# Minibinder variants against a periplasmic heavy metal sensor from Myxococcota

Target sequence: MRGGRRRMLGMLFERLDTTASQEKVIAAAVDELREAMAAHRGELRRTRADVAAATRSPSFDETRLGELFARHDEALTAMRKEVVGALAKVHAVLDDRQRERLADMMEGEGFFRGFGGRGAHWEQGEGGDHWDRDERGERGERGERGERGERRSGPPWA

Starting binder sequence: SSSFASILSAFIATSDIVDLFLDVFDLEDDEDSDEEEIREAIEELKSKLDELEEFAEDNPESTESVRDATSFRRAILAILNVVFSDYDD

Folding the sequences together gives this model.
């Protein structure tokens, strides 16, 4: 079966030393996520088409655009939950050693461009021990939104 | 900057992200595709995810739309990091 084993999952399974039972659960979670994302694709494409049609209109219909943006936000929320749900299923089926190895892979690979801190890769705001001294967001660049940083964000309108 | 233009860009990027996300799986299912094609698709997906990050950086005062986009981007990156970690270049 073409997608039954998945080439990408095979490498993950080797690195984690998963059992066949764990592999079935993980593969099923990934397949379910794929199907869920595909279900949203049509709605997102229709919303794009409706926005384009609204843009062609000689009159600006704020109510309609608001409805289209609300539908988009609902789809975003649903898709995020579906991804987190898949991640939760993967997390639940692994043992403690496998979870540590997965976390190390995610930090060491740099794919996510994570923050390098252990335990922060899922969410930035968790209150871990290493975070307590910096909960004020001292690493935040909110001050860089001054005139010097606007070159990165300003060109689209200058 | 124009709030409308930024929101529209994020909206379009989200639609493209879903298409690219599914394209990665379609390439994975295709016996004739090679790892370089899959890697290129993942890189394009990462580029679109960067557009959502830029939207959030450009609109820090925006409320729910920025939070939703940021949360969605993080979720997608997390699952890619789990499933496609070996394609990271």
């Amino acid at each position: 079966m073409r997608g039954g084993r998945r080439r990408m999952l095979g490498m993950l399974f080797e690195r984690l030393d998963t059992t066949a039972s764990q592999e079935k659960v993980i593969a099923a979670a990934v397949d379910e996520l794929r199907e869920a994302m595909a279900a949203h694709r049509g709605e997102l494409r229709r919303t794009r088409a409706d926005v384009a049609a609204a843009t062609r209109s000689p009159s600006f219909d704020e109510t309609r655009l608001g409805e289209l943006f609300a539908r988009h936000d609902e789809a975003l929320t649903a898709m995020r939950k579906e991804v987190v749900g898949a991640l939760a299923k993967v997390h639940a089926v692994l043992d403690d050693r496998q979870r540590e190895r997965l976390a190390d892979m995610m930090e060491g690979e740099g794919f996510f461009r994570g923050f390098g801190g252990r335990g922060a890769h899922w969410e930035q705001g968790e209150g871990g021990d290493h975070w307590d001294r910096d909960e004020r967001g001292e690493r935040g660049e909110r001050g860089e939104r001054g005139e010097r940083g606007e070159r990165r964000s300003g060109p689209p309108w200058a | 900057s124009s709030s409308f233009a930024s929101i529209l860009s994020a909206f379009i990027a989200t639609s493209d992200i879903v298409d690219l996300f599914l394209d990665v799986f379609d390439l994975e299912d295709d016996e004739d595709s090679d790892e370089e094609e899959i890697r290129e698709a993942i890189e394009e997906l990462k580029s679109k995810l960067d557009e959502l990050e830029e939207f959030a950086e450009d609109n820090p005062e925006s409320t729910e739309s920025v939070r939703d986009a940021t949360s969605f981007r993080r979720a997608i990156l997390a699952i890619l990091n789990v499933v496609f970690s070996d394609y990271d270049d």

All structures and outcomes described here were computed rather than measured, and remain unverified predictions.

## Helix contacts and the C-terminal tail

With p.Asp19Trp + p.Ile42Met + p.Phe72Glu + p.Tyr87Ile, the binder was predicted to bind far less avidly than the starting design, which remained the baseline. The variant could not be placed reliably on the target. Binder Asp19 had formed a salt bridge with target Arg45, and binder Phe72 had rested against target Met37, Leu76 and Met79. Putting a charge into that hydrophobic patch was a plausible cause, though no mutation was isolated.

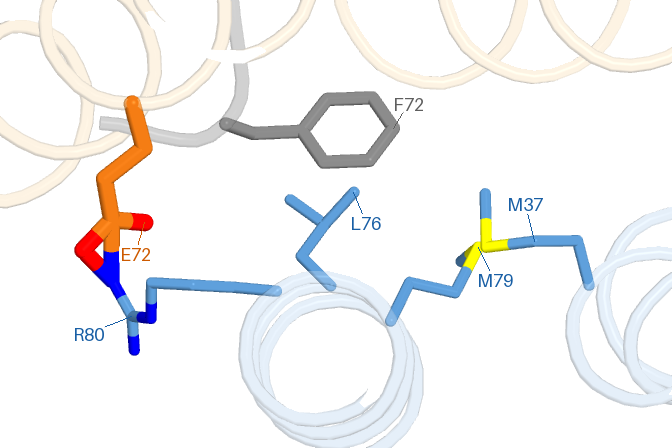
Close-up of p.Phe72Glu with target Met37, Leu76, Met79 and Arg80, showing the old side chain in gray, the new in orange and target residues in blue. Here and below, any dashes link polar atoms that lie close in one sampled model; the text follows the consensus of the predictions, so the two can differ.

Under p.Phe84Asp, predicted affinity went down. Binder Phe84 had packed against target Met8, whereas the aspartate found no lasting partner. The pose moved, and binder Ile79 and Val82 lost target Leu33 and Leu87, respectively. A small carboxylate was probably a poor substitute for a ring beside methionine.

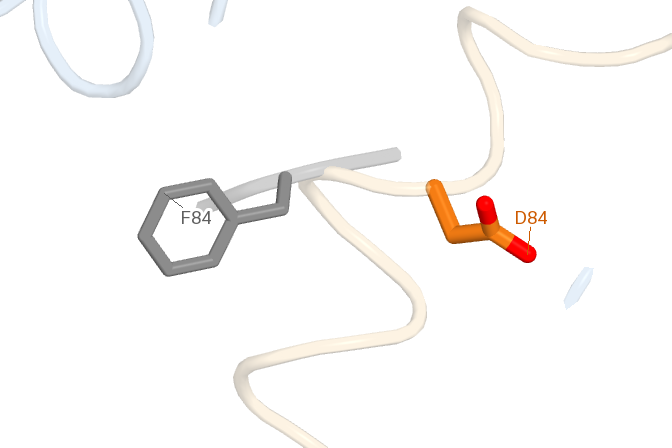
Close-up of p.Phe84Asp, with the old binder laid onto the new pose and no target residue near enough to draw.

## The ends and middle of helix 1

Introducing p.Glu28Ala gave much tighter predicted binding, and this variant became the baseline. Binder Glu28 had packed and hydrogen-bonded with target Arg7 and Met8, which alanine only grazed. The binder resettled, with its Ala78 reaching target Leu87 and its Val83 forming a backbone hydrogen bond with target Leu9. Removing the long side chain may have allowed a better fit, since the local contacts alone did not explain the gain.

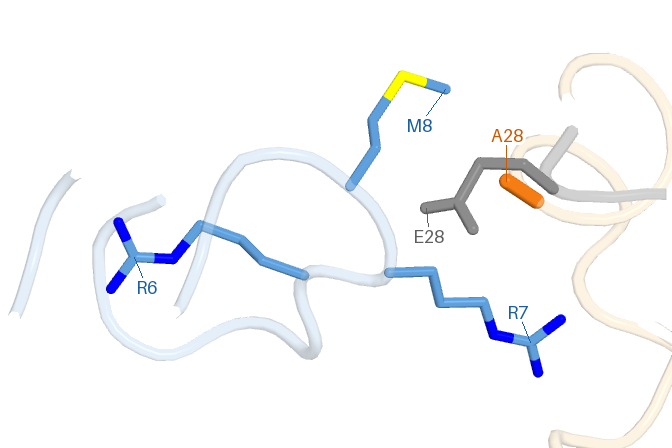
Close-up of p.Glu28Ala with target Arg6, Arg7 and Met8.

Next came p.Phe11Leu, predicted to bind about as strongly as the baseline, and it was not kept. Leucine retained the ring's contacts with target Thr47, Arg48, Val51 and His72, giving up only Leu44. Aromaticity seemed unnecessary here.

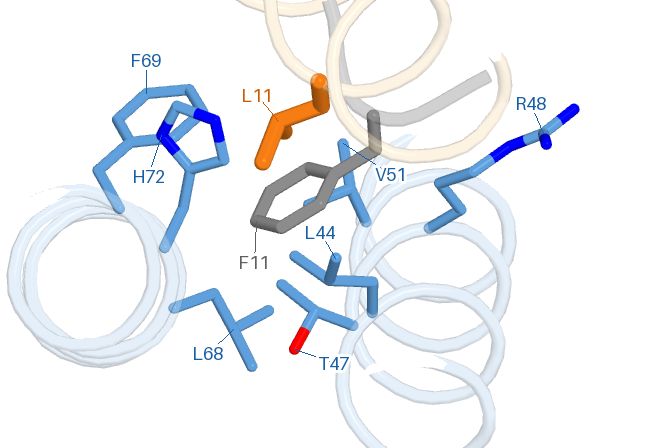
Close-up of p.Phe11Leu with target Leu44, Thr47, Arg48, Val51 and His72.

With p.Asp30Ser, the binder was expected to bind much as before. Both residues hydrogen-bonded to target Arg7 through their backbone, which probably made the side chain unimportant. Binder Leu27 and Ser33 lost their own hydrogen bonds to that arginine at no evident net cost.

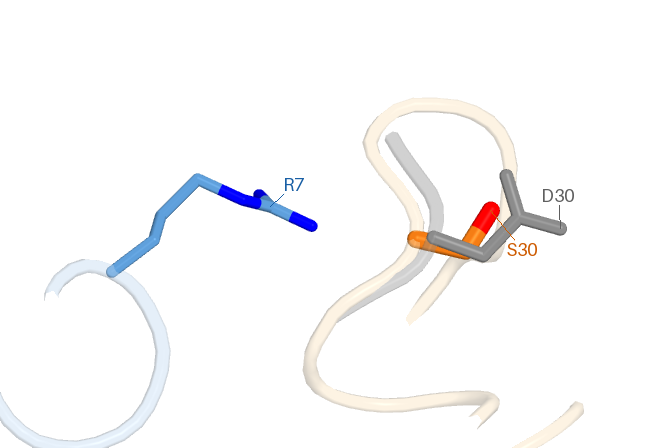
Close-up of p.Asp30Ser with target Arg7, the old binder laid onto the new pose.

Under p.Val18Ala + p.Phe21Leu + p.Asp29Leu + p.Arg74His, computed affinity fell sharply. Binder Val18 had touched target Met37, Arg41, Leu44 and Met79, but alanine reached only Met79. Leucine at binder position 21 lost the ring's hold on target Leu33 and Met37, and binder Leu29 replaced a salt bridge to target Arg34 with packing on Arg5 and Arg34. Thinner hydrophobic packing was a likely cause, although the effects could not be separated.

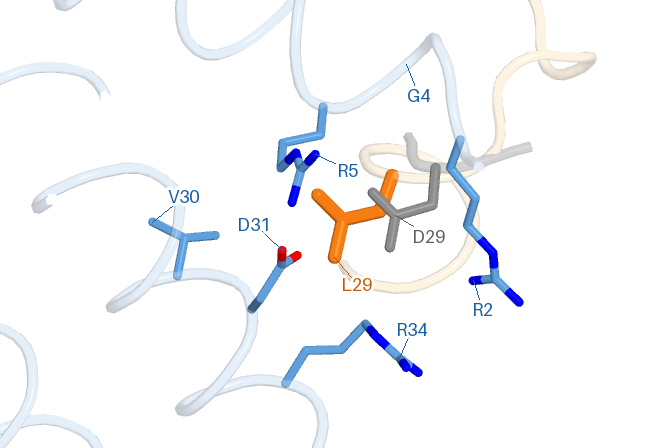
Close-up of p.Asp29Leu with target Arg5, Val30, Asp31 and Arg34, the old binder laid onto the new pose.

Introducing p.Phe4Leu left predicted binding steady. Leucine still met target Phe60 and Leu65 while losing Ala54, so a smaller hydrophobic side chain apparently sufficed at this end of the helix.

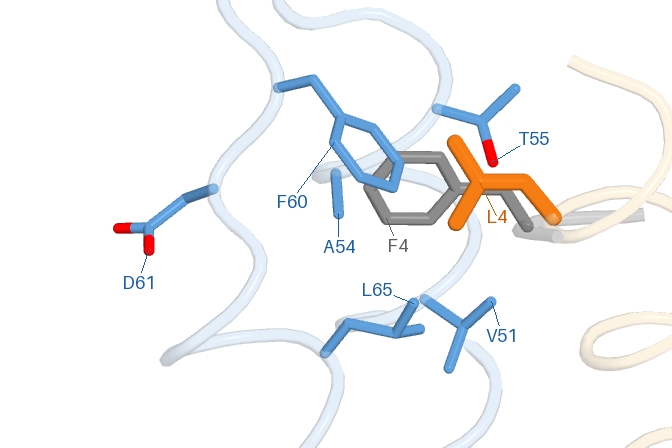
Close-up of p.Phe4Leu with target Ala54, Phe60 and Leu65.

## Where helices 1 and 3 meet the target

The variant p.Ser3Glu + p.Phe11Tyr + p.Ser71Asp + p.Ala78Val was predicted to bind more weakly than the baseline. Binder Tyr11 hydrogen-bonded to the backbone of target Phe69 and kept His72, but left Leu44, Thr47, Arg48 and Val51. The hydroxyl may have drawn the ring out of its site, though other contacts changed too. Binder Asp71 packed against target Arg80, and binder Val78 kept target Leu87 but lost Phe111.

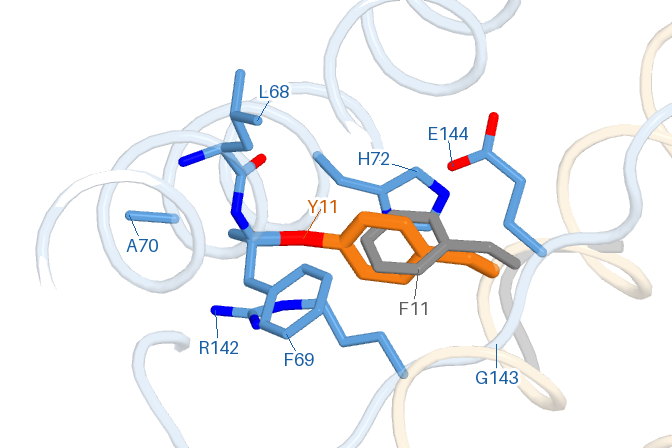
Close-up of p.Phe11Tyr with target Leu68, Phe69, Ala70 and His72, the old binder laid onto the new pose.

With p.Val83Met, predicted avidity was about unchanged. Methionine kept target Met8 and reached Leu12 and Val30, but gave up the packing and backbone hydrogen bond with Leu9. One set of largely hydrophobic contacts seemed to compensate for another.

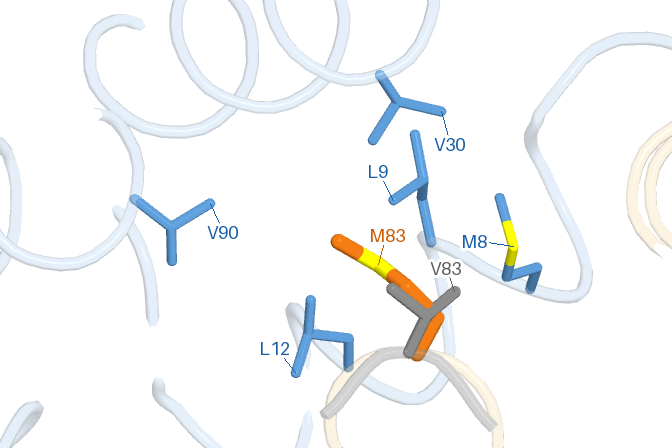
Close-up of p.Val83Met with target Met8, Leu9, Leu12 and Val30, the old binder laid onto the new pose.

Under p.Ser1Lys + p.Phe11Glu + p.Phe72Asn + p.Ala75Ile, predicted affinity dropped steeply, and no dependable pose emerged. Binder Phe11 had occupied the site around target Val51, and binder Phe72 had lain against target Leu76, Met79 and Arg80. Making both polar probably removed important packing, though a bulkier residue at binder position 75, beside target Val83, could also have contributed.

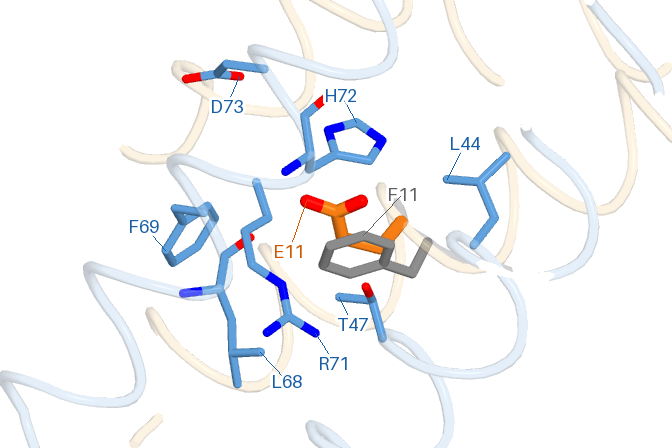
Close-up of p.Phe11Glu with target Leu44, Thr47, Phe69 and His72, the variant laid onto the earlier design's pose.

Introducing p.Ile7Lys + p.Phe11Leu + p.Glu53Gln + p.Glu64Arg gave tighter predicted binding, and all four mutations entered the baseline. Binder Lys7 kept only target Phe69 from isoleucine's contacts with Val51, Phe69 and His72. Binder Leu11 packed on target Thr47, Arg48 and His72, while binder positions 53 and 64 had no steady partners before or after.

These contacts did not explain the gain, and p.Phe11Leu had been neutral alone. The other mutations made this acidic binder less negative, which may have mattered, but none could be credited individually.

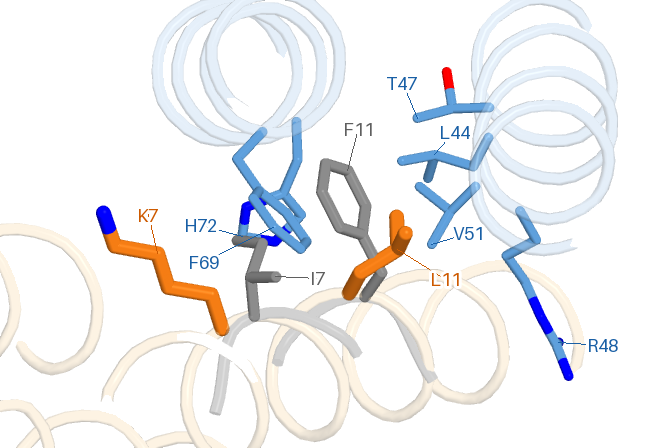
Close-up of p.Phe11Leu and p.Ile7Lys with target Thr47, Arg48, Val51, Phe69 and His72, the old binder laid onto the new pose.

Next came p.Leu8His + p.Glu54Asp + p.Pro60Asn + p.Asp68Gln, predicted to bind about as strongly as the baseline. Binder Asp68 had only brushed target Leu76, whereas glutamine packed against it and hydrogen-bonded to Thr77 and the Asp73 backbone. The other mutated positions made little or no contact. Losses elsewhere, including binder Ile79 leaving target Leu33, may have offset the new bonds.

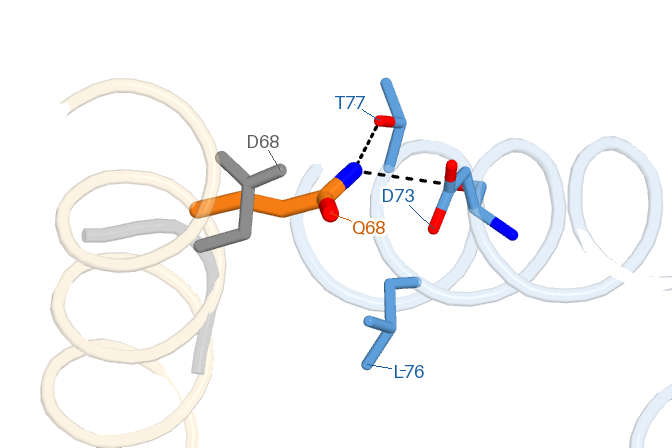
Close-up of p.Asp68Gln with target Asp73, Leu76 and Thr77.

With p.Leu11Val + p.Glu31Arg + p.Asp50Glu + p.Val83Arg, the binder was expected to bind less avidly. Binder Val11 kept leucine's partners and added target Phe69, but binder Ser15 lost target Arg48. Binder Arg83 hydrogen-bonded to the backbone of target Leu9 and packed on Met11, giving up valine's packing on Met8 and Leu9. A charge may have suited that hydrophobic stretch poorly, though this was not tested alone.

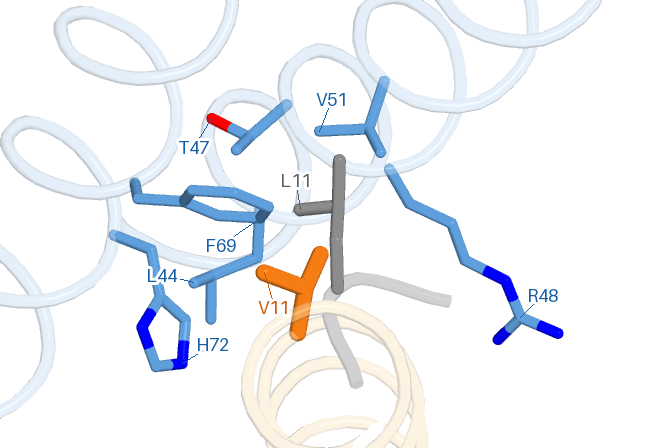
Close-up of p.Leu11Val with target Thr47, Arg48, Phe69 and His72.

## Around target Arg34 and Arg80

Under p.Asp29Gln + p.Asp30Gly + p.Leu52Lys + p.Asn81Gly, computed affinity held steady. Binder Gln29 packed on target Met8, and the salt bridges from binder positions 26 and 29 to target Arg34 disappeared. Binder Gly30 kept the backbone bond to target Arg7, while binder Gly81 lost most of asparagine's contact with target Phe111 and Phe112. Those salt bridges and the ring contacts therefore seemed dispensable in this combination.

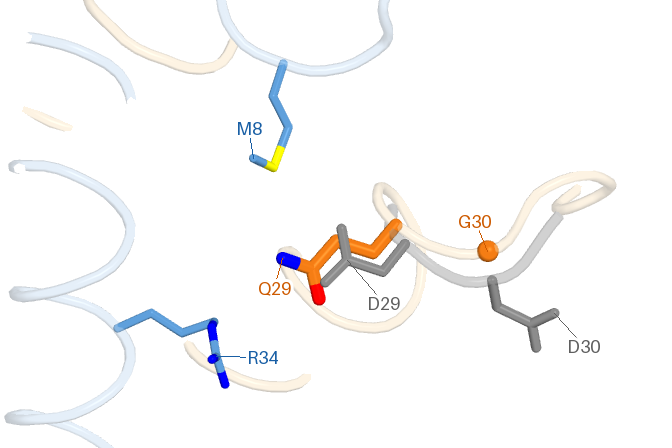
Close-up of p.Asp29Gln and p.Asp30Gly with target Met8 and Arg34.

Introducing p.Leu22Trp + p.Ile38Gln + p.Asp86Trp + p.Tyr87Asp gave looser predicted binding. Binder Trp22 kept target Arg34, Ala38 and Arg41 but lost Met37, perhaps being too bulky to sit as leucine had. Binder positions 38 and 87 stopped packing on target Arg7, position 86 left target Met11, and binder Thr14 lost its packing on target Leu44 and His72. Any of these losses could have contributed.

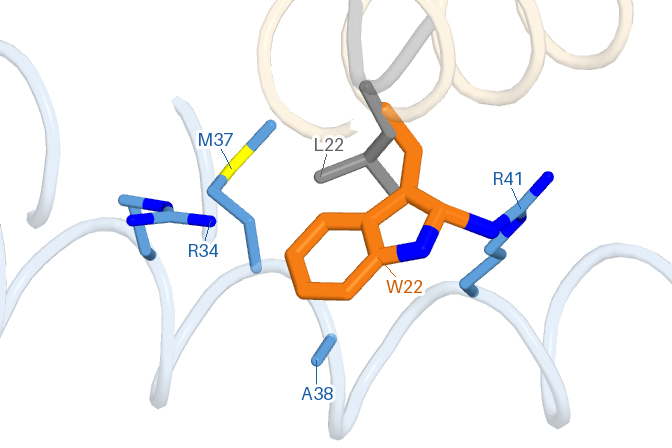
Close-up of p.Leu22Trp with target Arg34, Met37, Ala38 and Arg41.

The variant p.Ser3Thr + p.Ala10Glu + p.Ala75Val + p.Asp88Glu was predicted to bind about as strongly as the baseline and was not kept. Binder Val75 added target Arg80 and Val84 to alanine's contact with Val83. Binder Glu10 sat near the like charge of target Asp73, which also gained a salt bridge with binder Lys7. Attraction and repulsion may have balanced.

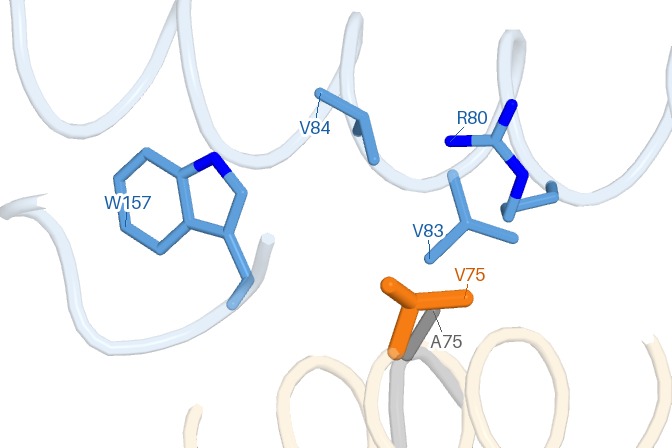
Close-up of p.Ala75Val with target Arg80, Val83 and Val84.

## The resulting interface

The best design carried p.Ile7Lys + p.Phe11Leu + p.Glu28Ala + p.Glu53Gln + p.Glu64Arg. It was predicted to bind far more strongly than the starting binder, with a confidently modelled interface.

Final binder sequence: SSSFASKLSALIATSDIVDLFLDVFDLADDEDSDEEEIREAIEELKSKLDELQEFAEDNPESTRSVRDATSFRRAILAILNVVFSDYDD

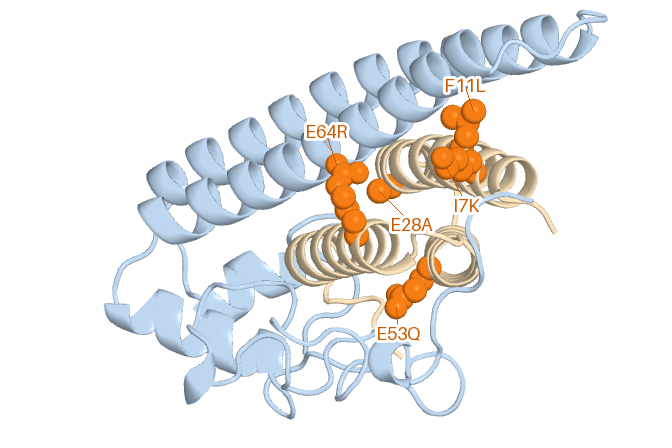
The whole final complex, with the target in pale blue, the binder in pale orange and side chains that differ from the start as orange spheres.

The predictions favored a hydrophobic face along binder helix 1. Phenylalanine or leucine served at position 4, near target Leu65, and at position 11, near target Thr47, Arg48 and His72. Binder Val18, Phe21, Leu22 and Phe25 covered the surface around target Leu33, Arg34 and Met37. Binder Ser15, Asp16 and Asp19 supplied polar partners for target Arg48 and Arg45, although their individual worth was not established.

On helix 3 and the tail, the predictions favored binder Phe72 against target Leu76 and Met79, Ile79 against target Leu33, Val83 and Leu87, and hydrophobic residues at binder positions 83 and 84 beside target Met8. Binder position 28 did much better as alanine than as glutamate, while position 30 tolerated different side chains.

The clearest substitution to avoid was aspartate at binder position 84. Polar residues at 11, 72 or 83, smaller ones at 18 and 21, and tryptophan at 22 were also disfavored, but only within combinations. Extra contacts did not reliably improve predicted binding.